User: The target is an ADP-ribosylation factor-like protein from Trypanosomatidae.

Target sequence: MPQIVVYVLGAESSGKTDLVRQLEYLSKGKLLSVPTKCAPTMGQEVSALTVSASGGKRATMELRELGGSVVNTWESFIVSRKIKKTAAVKTKFFLLYVVDAAAPHQLPLASTVFRYLTEGSEATCAGWRALVVLQKCASADAMTQEEVKDYFADGKRREALCAVEADSWNGVGIGDVLQWLAEAAFHP

Starting minibinder: QDFSYSLKFLAGAANLSEPAFELLEWIARRTGNRRARRLYDRAKAAWDAGDEARARKLFNEAVKELQ

Structure prediction before any mutation:
Amino acid sequence: MPQIVVYVLGAESSGKTDLVRQLEYLSKGKLLSVPTKCAPTMGQEVSALTVSASGGKRATMELRELGGSVVNTWESFIVSRKIKKTAAVKTKFFLLYVVDAAAPHQLPLASTVFRYLTEGSEATCAGWRALVVLQKCASADAMTQEEVKDYFADGKRREALCAVEADSWNGVGIGDVLQWLAEAAFHP
Amino acid sequence: QDFSYSLKFLAGAANLSEPAFELLEWIARRTGNRRARRLYDRAKAAWDAGDEARARKLFNEAVKELQ
Repeated sequence: MPQIVVYVLGAESSGKTDLVRQLEYLSKGKLLSVPTKCAPTMGQEVSALTVSASGGKRATMELRELGGSVVNTWESFIVSRKIKKTAAVKTKFFLLYVVDAAAPHQLPLASTVFRYLTEGSEATCAGWRALVVLQKCASADAMTQEEVKDYFADGKRREALCAVEADSWNGVGIGDVLQWLAEAAFHP
Repeated sequence: QDFSYSLKFLAGAANLSEPAFELLEWIARRTGNRRARRLYDRAKAAWDAGDEARARKLFNEAVKELQ
């Protein structure tokens, strides 16, 4: 089983940290009932996540949440870690890209950054399995995945785009994200 | 509308790309800034023609015009 690294990216205040915490709690059996984290993530936060599938399959993933909203900082971090890799260690990279579904005014930038990171063979996240996580989906004004898919991928890439509606505050959609991670881990 | 984060991203992007041009056009249209739109048109034409140095220069001028 290769090493699995998941980068959790998205704008500041998109709910990245809350998502990672709820994934950790759910993987251990229960969602956290009351979110308690107040501080923005500075730099990197690293978490271990274990996912399971039928047949007793288990995989451990390293979740790397990068703080801030400055794309160049994210790229430098990711590239420096890829350069330090040796050929003896196989690593698979996945992307969880977190978007505030209740903030449609942020969608043009959020989608542009996602496409910048993922489109083309030279992109920093080229070839990674990626999930767009639409956070805060329980908000009255929240966009759905169908409303936003065209922003995140053009034409035929839209049909391959994976998106999930989630709300870490209310515990919604966390299981769907965990299921996607398990599927990505066992069916590369 | 506040485009400051978007313009900061565009100013700092190491590579030109189709998504970056799309975002620049969208901002120019939403602001109604005709000079930025003309700079965008010229930058995109240069980009489509393969003149990356000229495209980058004009792209950066359009971003600065919107700031």

Reply: All structures and shifts in binding described here are computed predictions, unconfirmed by measurement.

User: What does E22Q do to the binder?

Reply: E22 is in helix 2, with no contacts to assign because the starting design has no reliable placement on the target. Predicted affinity is lower with glutamine. The variant cannot be placed reliably either, so contacts offer no explanation.

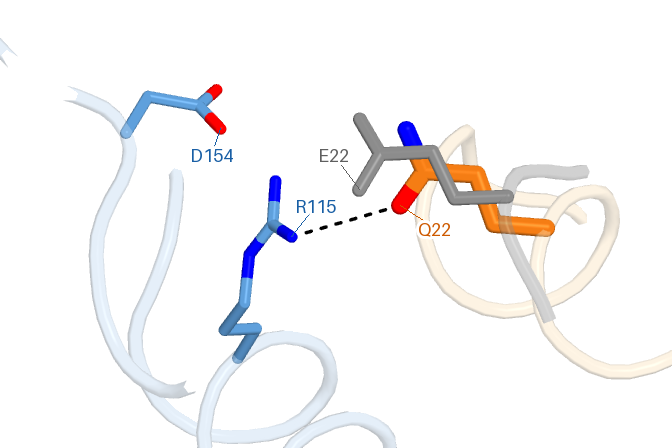
E22Q near target R115 and D154, with the old side chain gray, the new one orange and target residues blue. The close-ups each come from a single predicted structure, whose polar contacts are dashed; a bond that most other predictions lack is treated as absent in the text.

User: And P19L?

Reply: P19, also in helix 2, likewise has no assignable partners. The change is predicted to weaken binding. The pose stays uncertain, leaving the cause unclear, and the start remains the working design.

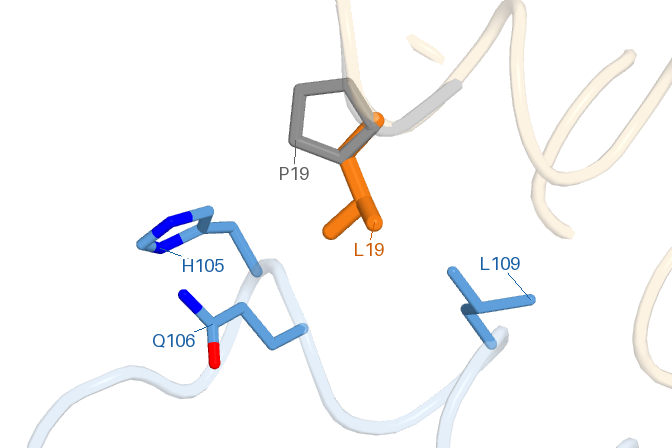
P19L near target H105, Q106 and L109, with the old binder laid onto the new pose.

User: What about N15R?

Reply: N15 is a loop residue, again without defined contacts. Predicted binding is far stronger with arginine, and N15R enters the working design. The binder now adopts a clear pose, with R15 forming a salt bridge to target E75. It also lies against target Y116 and makes hydrogen bonds with it that involve the backbone. A long, positive side chain probably suits this acidic and aromatic patch better than short, neutral asparagine.

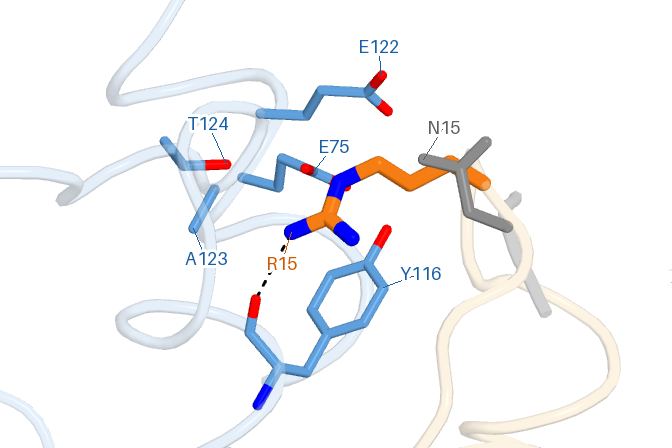
N15R with target E75, Y116, E122, A123 and T124.

User: How does R15G compare?

Reply: R15 engages target E75 and Y116. With glycine, the design is far less likely to bind, by the model, and loses its defined pose. Removing the side chain and loosening the loop may both contribute.

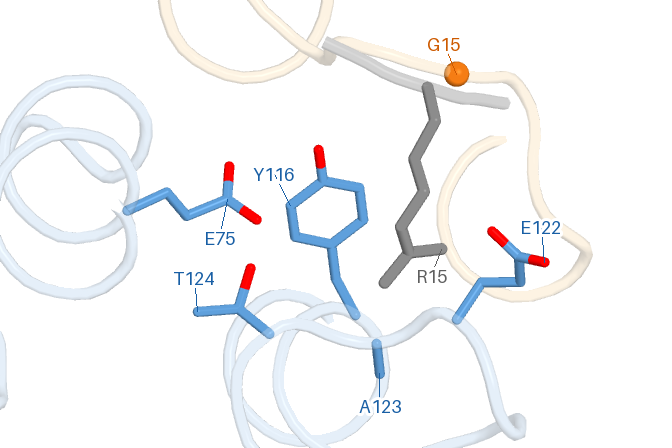
R15G with target E75, Y116, E122, A123 and T124.

User: What happens next door with A14I?

Reply: A14, in the same loop, makes a backbone hydrogen bond to target Y116. Isoleucine is predicted to impair binding. It keeps that bond, adds one to target E75 and rests against target E75 and S76. However, binder R15 loses its salt bridge, binder K8 its backbone hydrogen bond to target N72, and binder L23 its contact with target P108. The added bulk seems to shift the binder at a net cost.

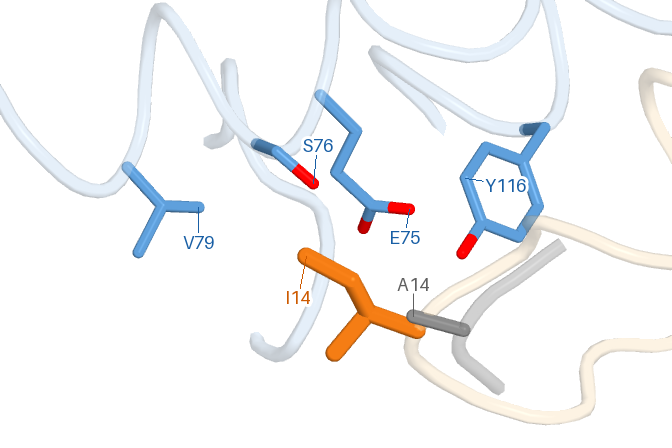
A14I with target E75, S76, V79 and Y116.

User: And R15W?

Reply: The arginine pairs with target E75 and lies along Y116. Predicted affinity is much lower with tryptophan, and no dependable pose remains. A rigid, neutral ring system apparently cannot replace arginine's flexible reach and polar tip.

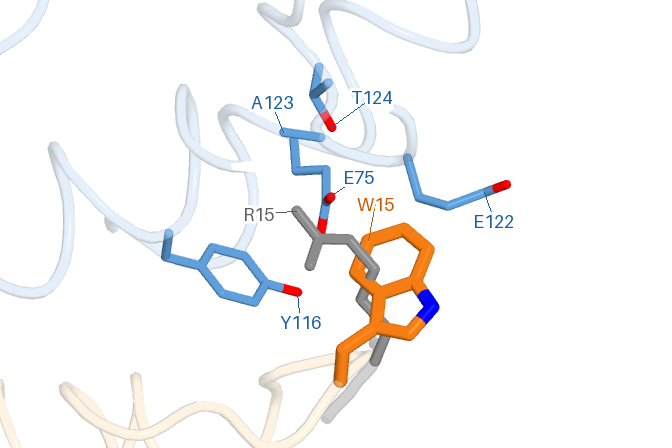
R15W with target E75, Y116, E122, A123 and T124.

User: What does S6I do?

Reply: S6, in helix 1, only grazes target L109. This step is predicted to weaken binding greatly. The binder no longer settles into a clear position, perhaps because there is too little room for a branched side chain.

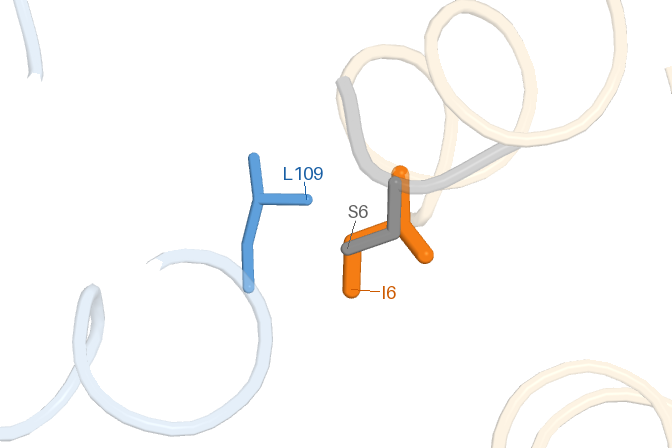
S6I with target L109.

User: How about F9Q?

Reply: F9 extends from helix 1 into a patch formed by target V71, L109, V113 and Y116. Predicted binding is far weaker with glutamine, and the pose becomes uncertain. A polar amide is probably a poor match for this hydrophobic surface, where it would give up water with little in return.

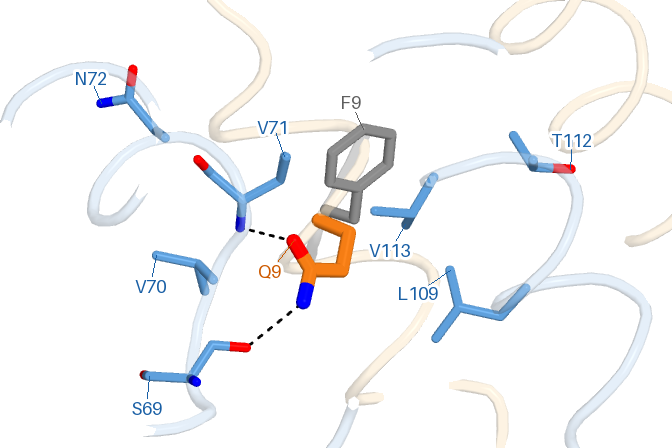
F9Q with target S69, V70, V71, N72, L109, T112 and V113.

User: What does S6A give?

Reply: The serine just brushes target L109. With alanine, predicted affinity is lower. A6 sits against L109 and binder A14 gains a backbone hydrogen bond to target E75, but binder K8 loses its own to target N72. That trade may be unfavorable. Both nonpolar replacements fall behind, suggesting that a small, polar residue fits here, and S6 stays.

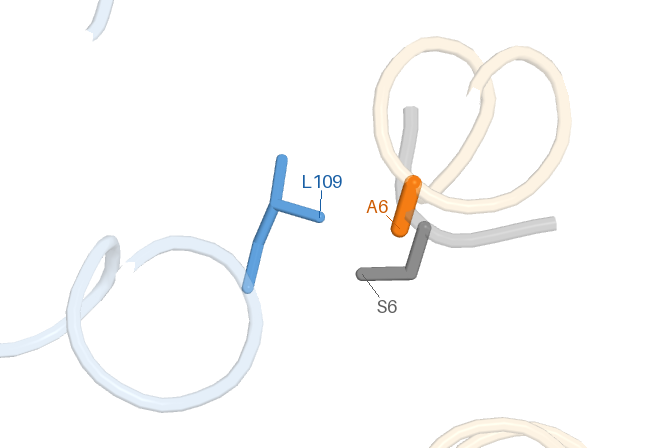
S6A with target L109.

User: And Y5L?

Reply: Y5, in helix 1, makes only glancing contact with target L109. Leucine is predicted to improve binding, so Y5L joins N15R in the working design. L5 nestles against target V71 and L109, the same patch that binder F9 uses. Its compact hydrophobic shape probably fits better than tyrosine's, enough to offset losing the backbone hydrogen bond between binder K8 and target N72.

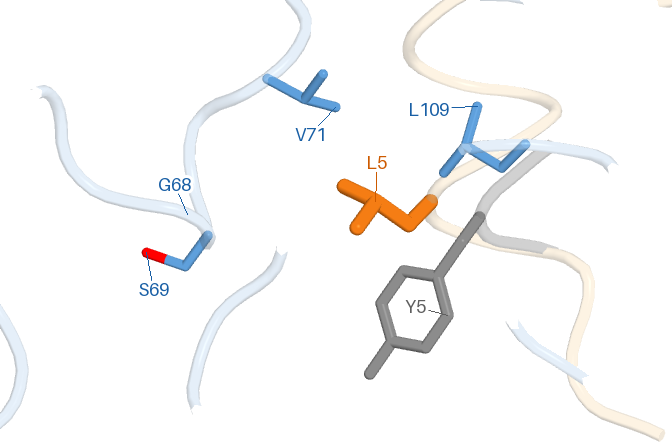
Y5L with target G68, S69, V71 and L109.

User: What does R15I do in this design?

Reply: R15 has its salt bridge to target E75 and its hydrogen bonds and packing with Y116, and now also touches target E122. The change is predicted to impair binding severely. Isoleucine retains packing and a backbone hydrogen bond with Y116 but reaches neither glutamate, which suggests that hydrophobic contact alone is insufficient here.

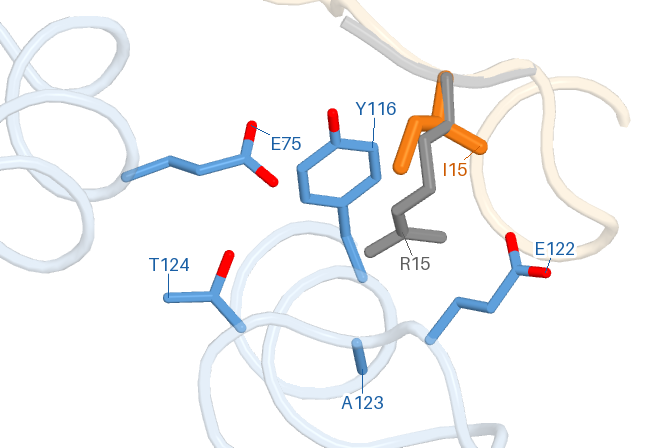
R15I with target E75, Y116, E122, A123 and T124.

User: How does P19L fare on the current working design?

Reply: P19 now rests against target T112 and R115. Leucine makes the design much less likely to bind, by the model. It touches target R115 but loses T112, and the salt bridge from binder E22 to target R115 disappears, although binder L5 gains contact with target S69. Proline's compact ring may help seat helix 2 against the target helix.

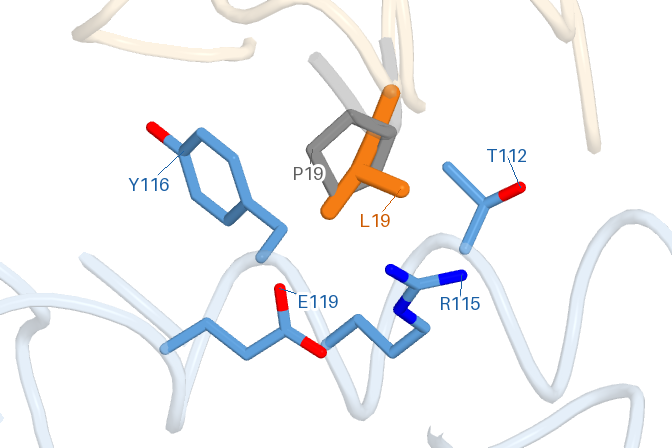
P19L with target T112, R115, Y116 and E119.

User: What about A13I?

Reply: A13, in the loop, lies against target Y116. Predicted affinity is higher with isoleucine, and the working design becomes N15R+Y5L+A13I. I13 has the same partner, so no new contact explains the gain, but its larger hydrophobic surface may cover the tyrosine ring more fully.

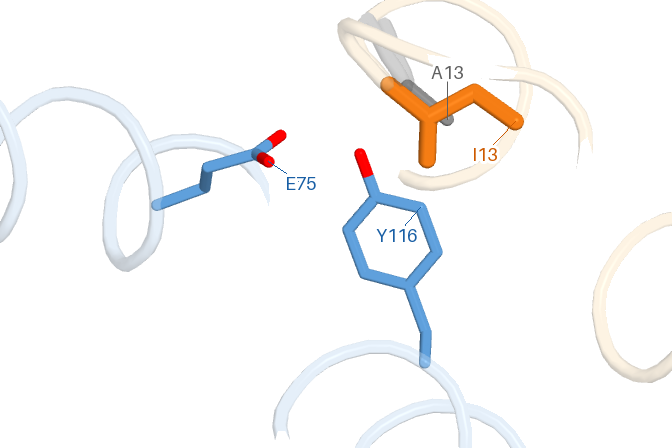
A13I with target E75 and Y116.

User: And F9V?

Reply: F9 spans target V71, L109, V113 and Y116. Valine is predicted to weaken binding. It reaches only L109, while binder L5 loses target V71 and binder K8 no longer rests on target N72. Valine is hydrophobic but probably too small to fill the ring's space.

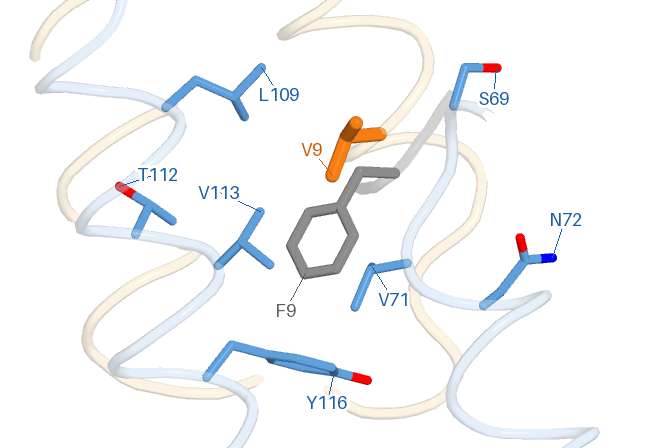
F9V with target S69, V71, N72, L109, T112, V113 and Y116.

User: What happens with R15A?

Reply: In this working design, R15 lies against target Y116 and E122, with a backbone hydrogen bond to Y116 and a hydrogen bond to the backbone of E122. It no longer has the salt bridge to target E75. Predicted binding is weaker with alanine, which keeps only the backbone bond to Y116. Arginine's reach and hydrogen bonding thus seem useful even without that salt bridge.

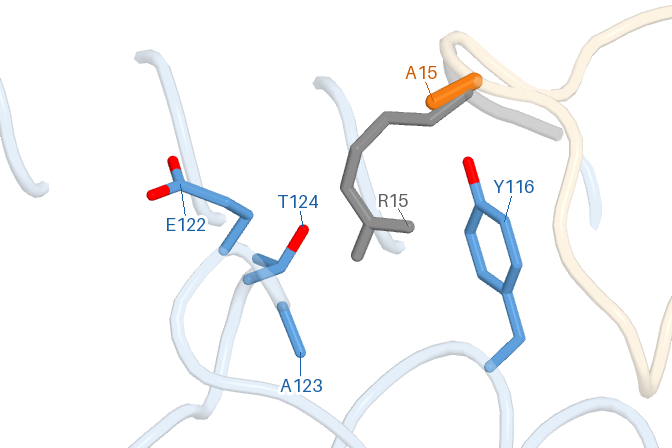
R15A with target Y116, E122, A123 and T124.

User: And R15I, now that the binder has I13?

Reply: R15 starts from those same contacts with target Y116 and E122. Predicted affinity is lower after this step. I15 keeps just the backbone bond to Y116. Binder F9 gains contact with target T112 and binder G12 a backbone hydrogen bond to target N72, but binder L5 leaves target V71 and L109, and binder K8 leaves N72. The loop residue may therefore influence how helix 1 sits.

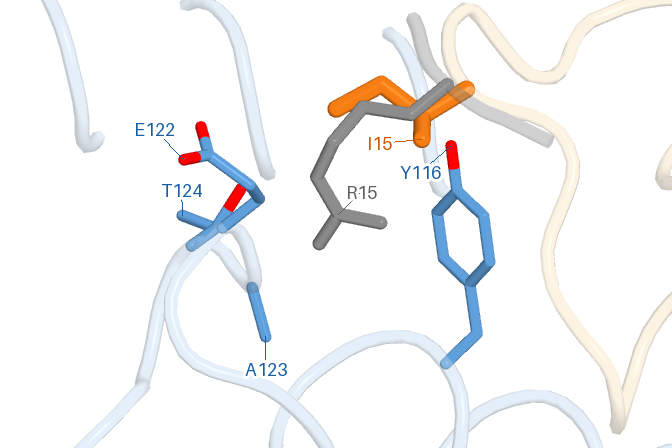
R15I with target Y116, E122, A123 and T124.

User: What does E18Y do?

Reply: E18, in helix 2, has no lasting contact with the target. Predicted binding is essentially unchanged. Tyrosine finds no consistent partner either, which probably explains the indifference, and the working design keeps E18.

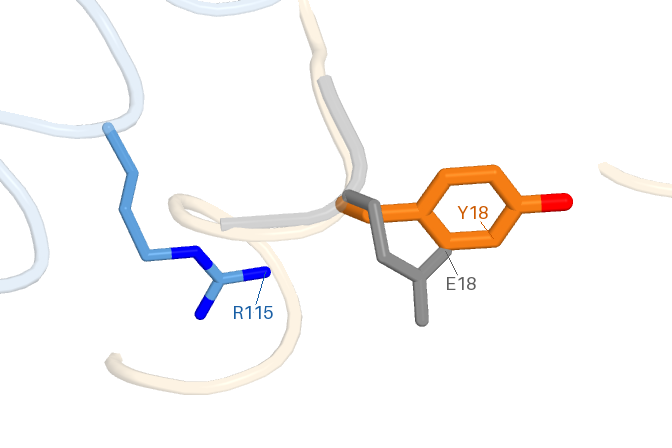
E18Y with target R115.

User: How about W26P?

Reply: W26, farther along helix 2, leans on target P108. Proline is predicted to impair binding. P26 makes no persistent target contact, though binder L23 gains one with target L109. Losing the broad ring may matter, as may proline's tendency to disrupt the middle of a helix, and this step cannot separate the two.

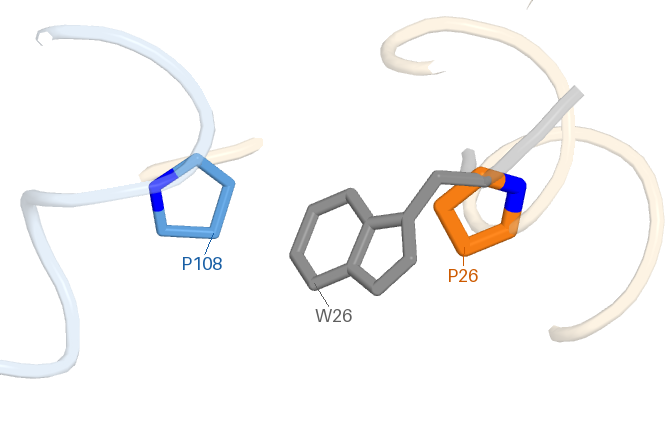
W26P with target P108.

User: Which design is best overall?

Reply: It is N15R+Y5L+A13I, with far stronger predicted binding than the start and a confidently modelled interface.

Its sequence is: QDFSLSLKFLAGIARLSEPAFELLEWIARRTGNRRARRLYDRAKAAWDAGDEARARKLFNEAVKELQ

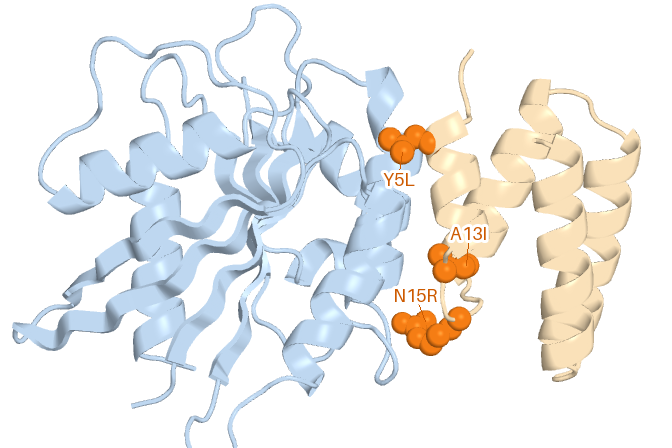
The whole final complex, with the target pale blue, the binder pale orange and the side chains that differ from the start as orange spheres.

User: What does this target want from a binder?

Reply: The predictions favor hydrophobic coverage of target V71, L109, V113 and Y116, supplied by leucine at binder position 5 and a phenylalanine ring at 9, with a small serine at 6. They also favor a loop gathered around target Y116, with isoleucine at binder position 13, alanine at 14 making backbone hydrogen bonds, and S17 alongside. Arginine at binder position 15 outperforms every alternative tried, probably because it can both lie against Y116 and reach polar partners at target E75 or E122.

In the binder's helix 2, the favored arrangement has compact P19 and acidic E22 meeting target R115, nonpolar L23 against target P108 and T112, and aromatic W26 against P108. The roles of binder S17 and L23, and of binder K8 beside target N72, rest on modelled contacts alone, while binder position 18 tolerates tyrosine.

On the binder, the predictions argue against a polar or smaller residue at 9, nonpolar replacements at 6, added bulk at 14 or 19, giving up arginine at 15, and proline at 26. Glutamine at 22 is also disfavored, though that evidence comes from a design with no reliable pose.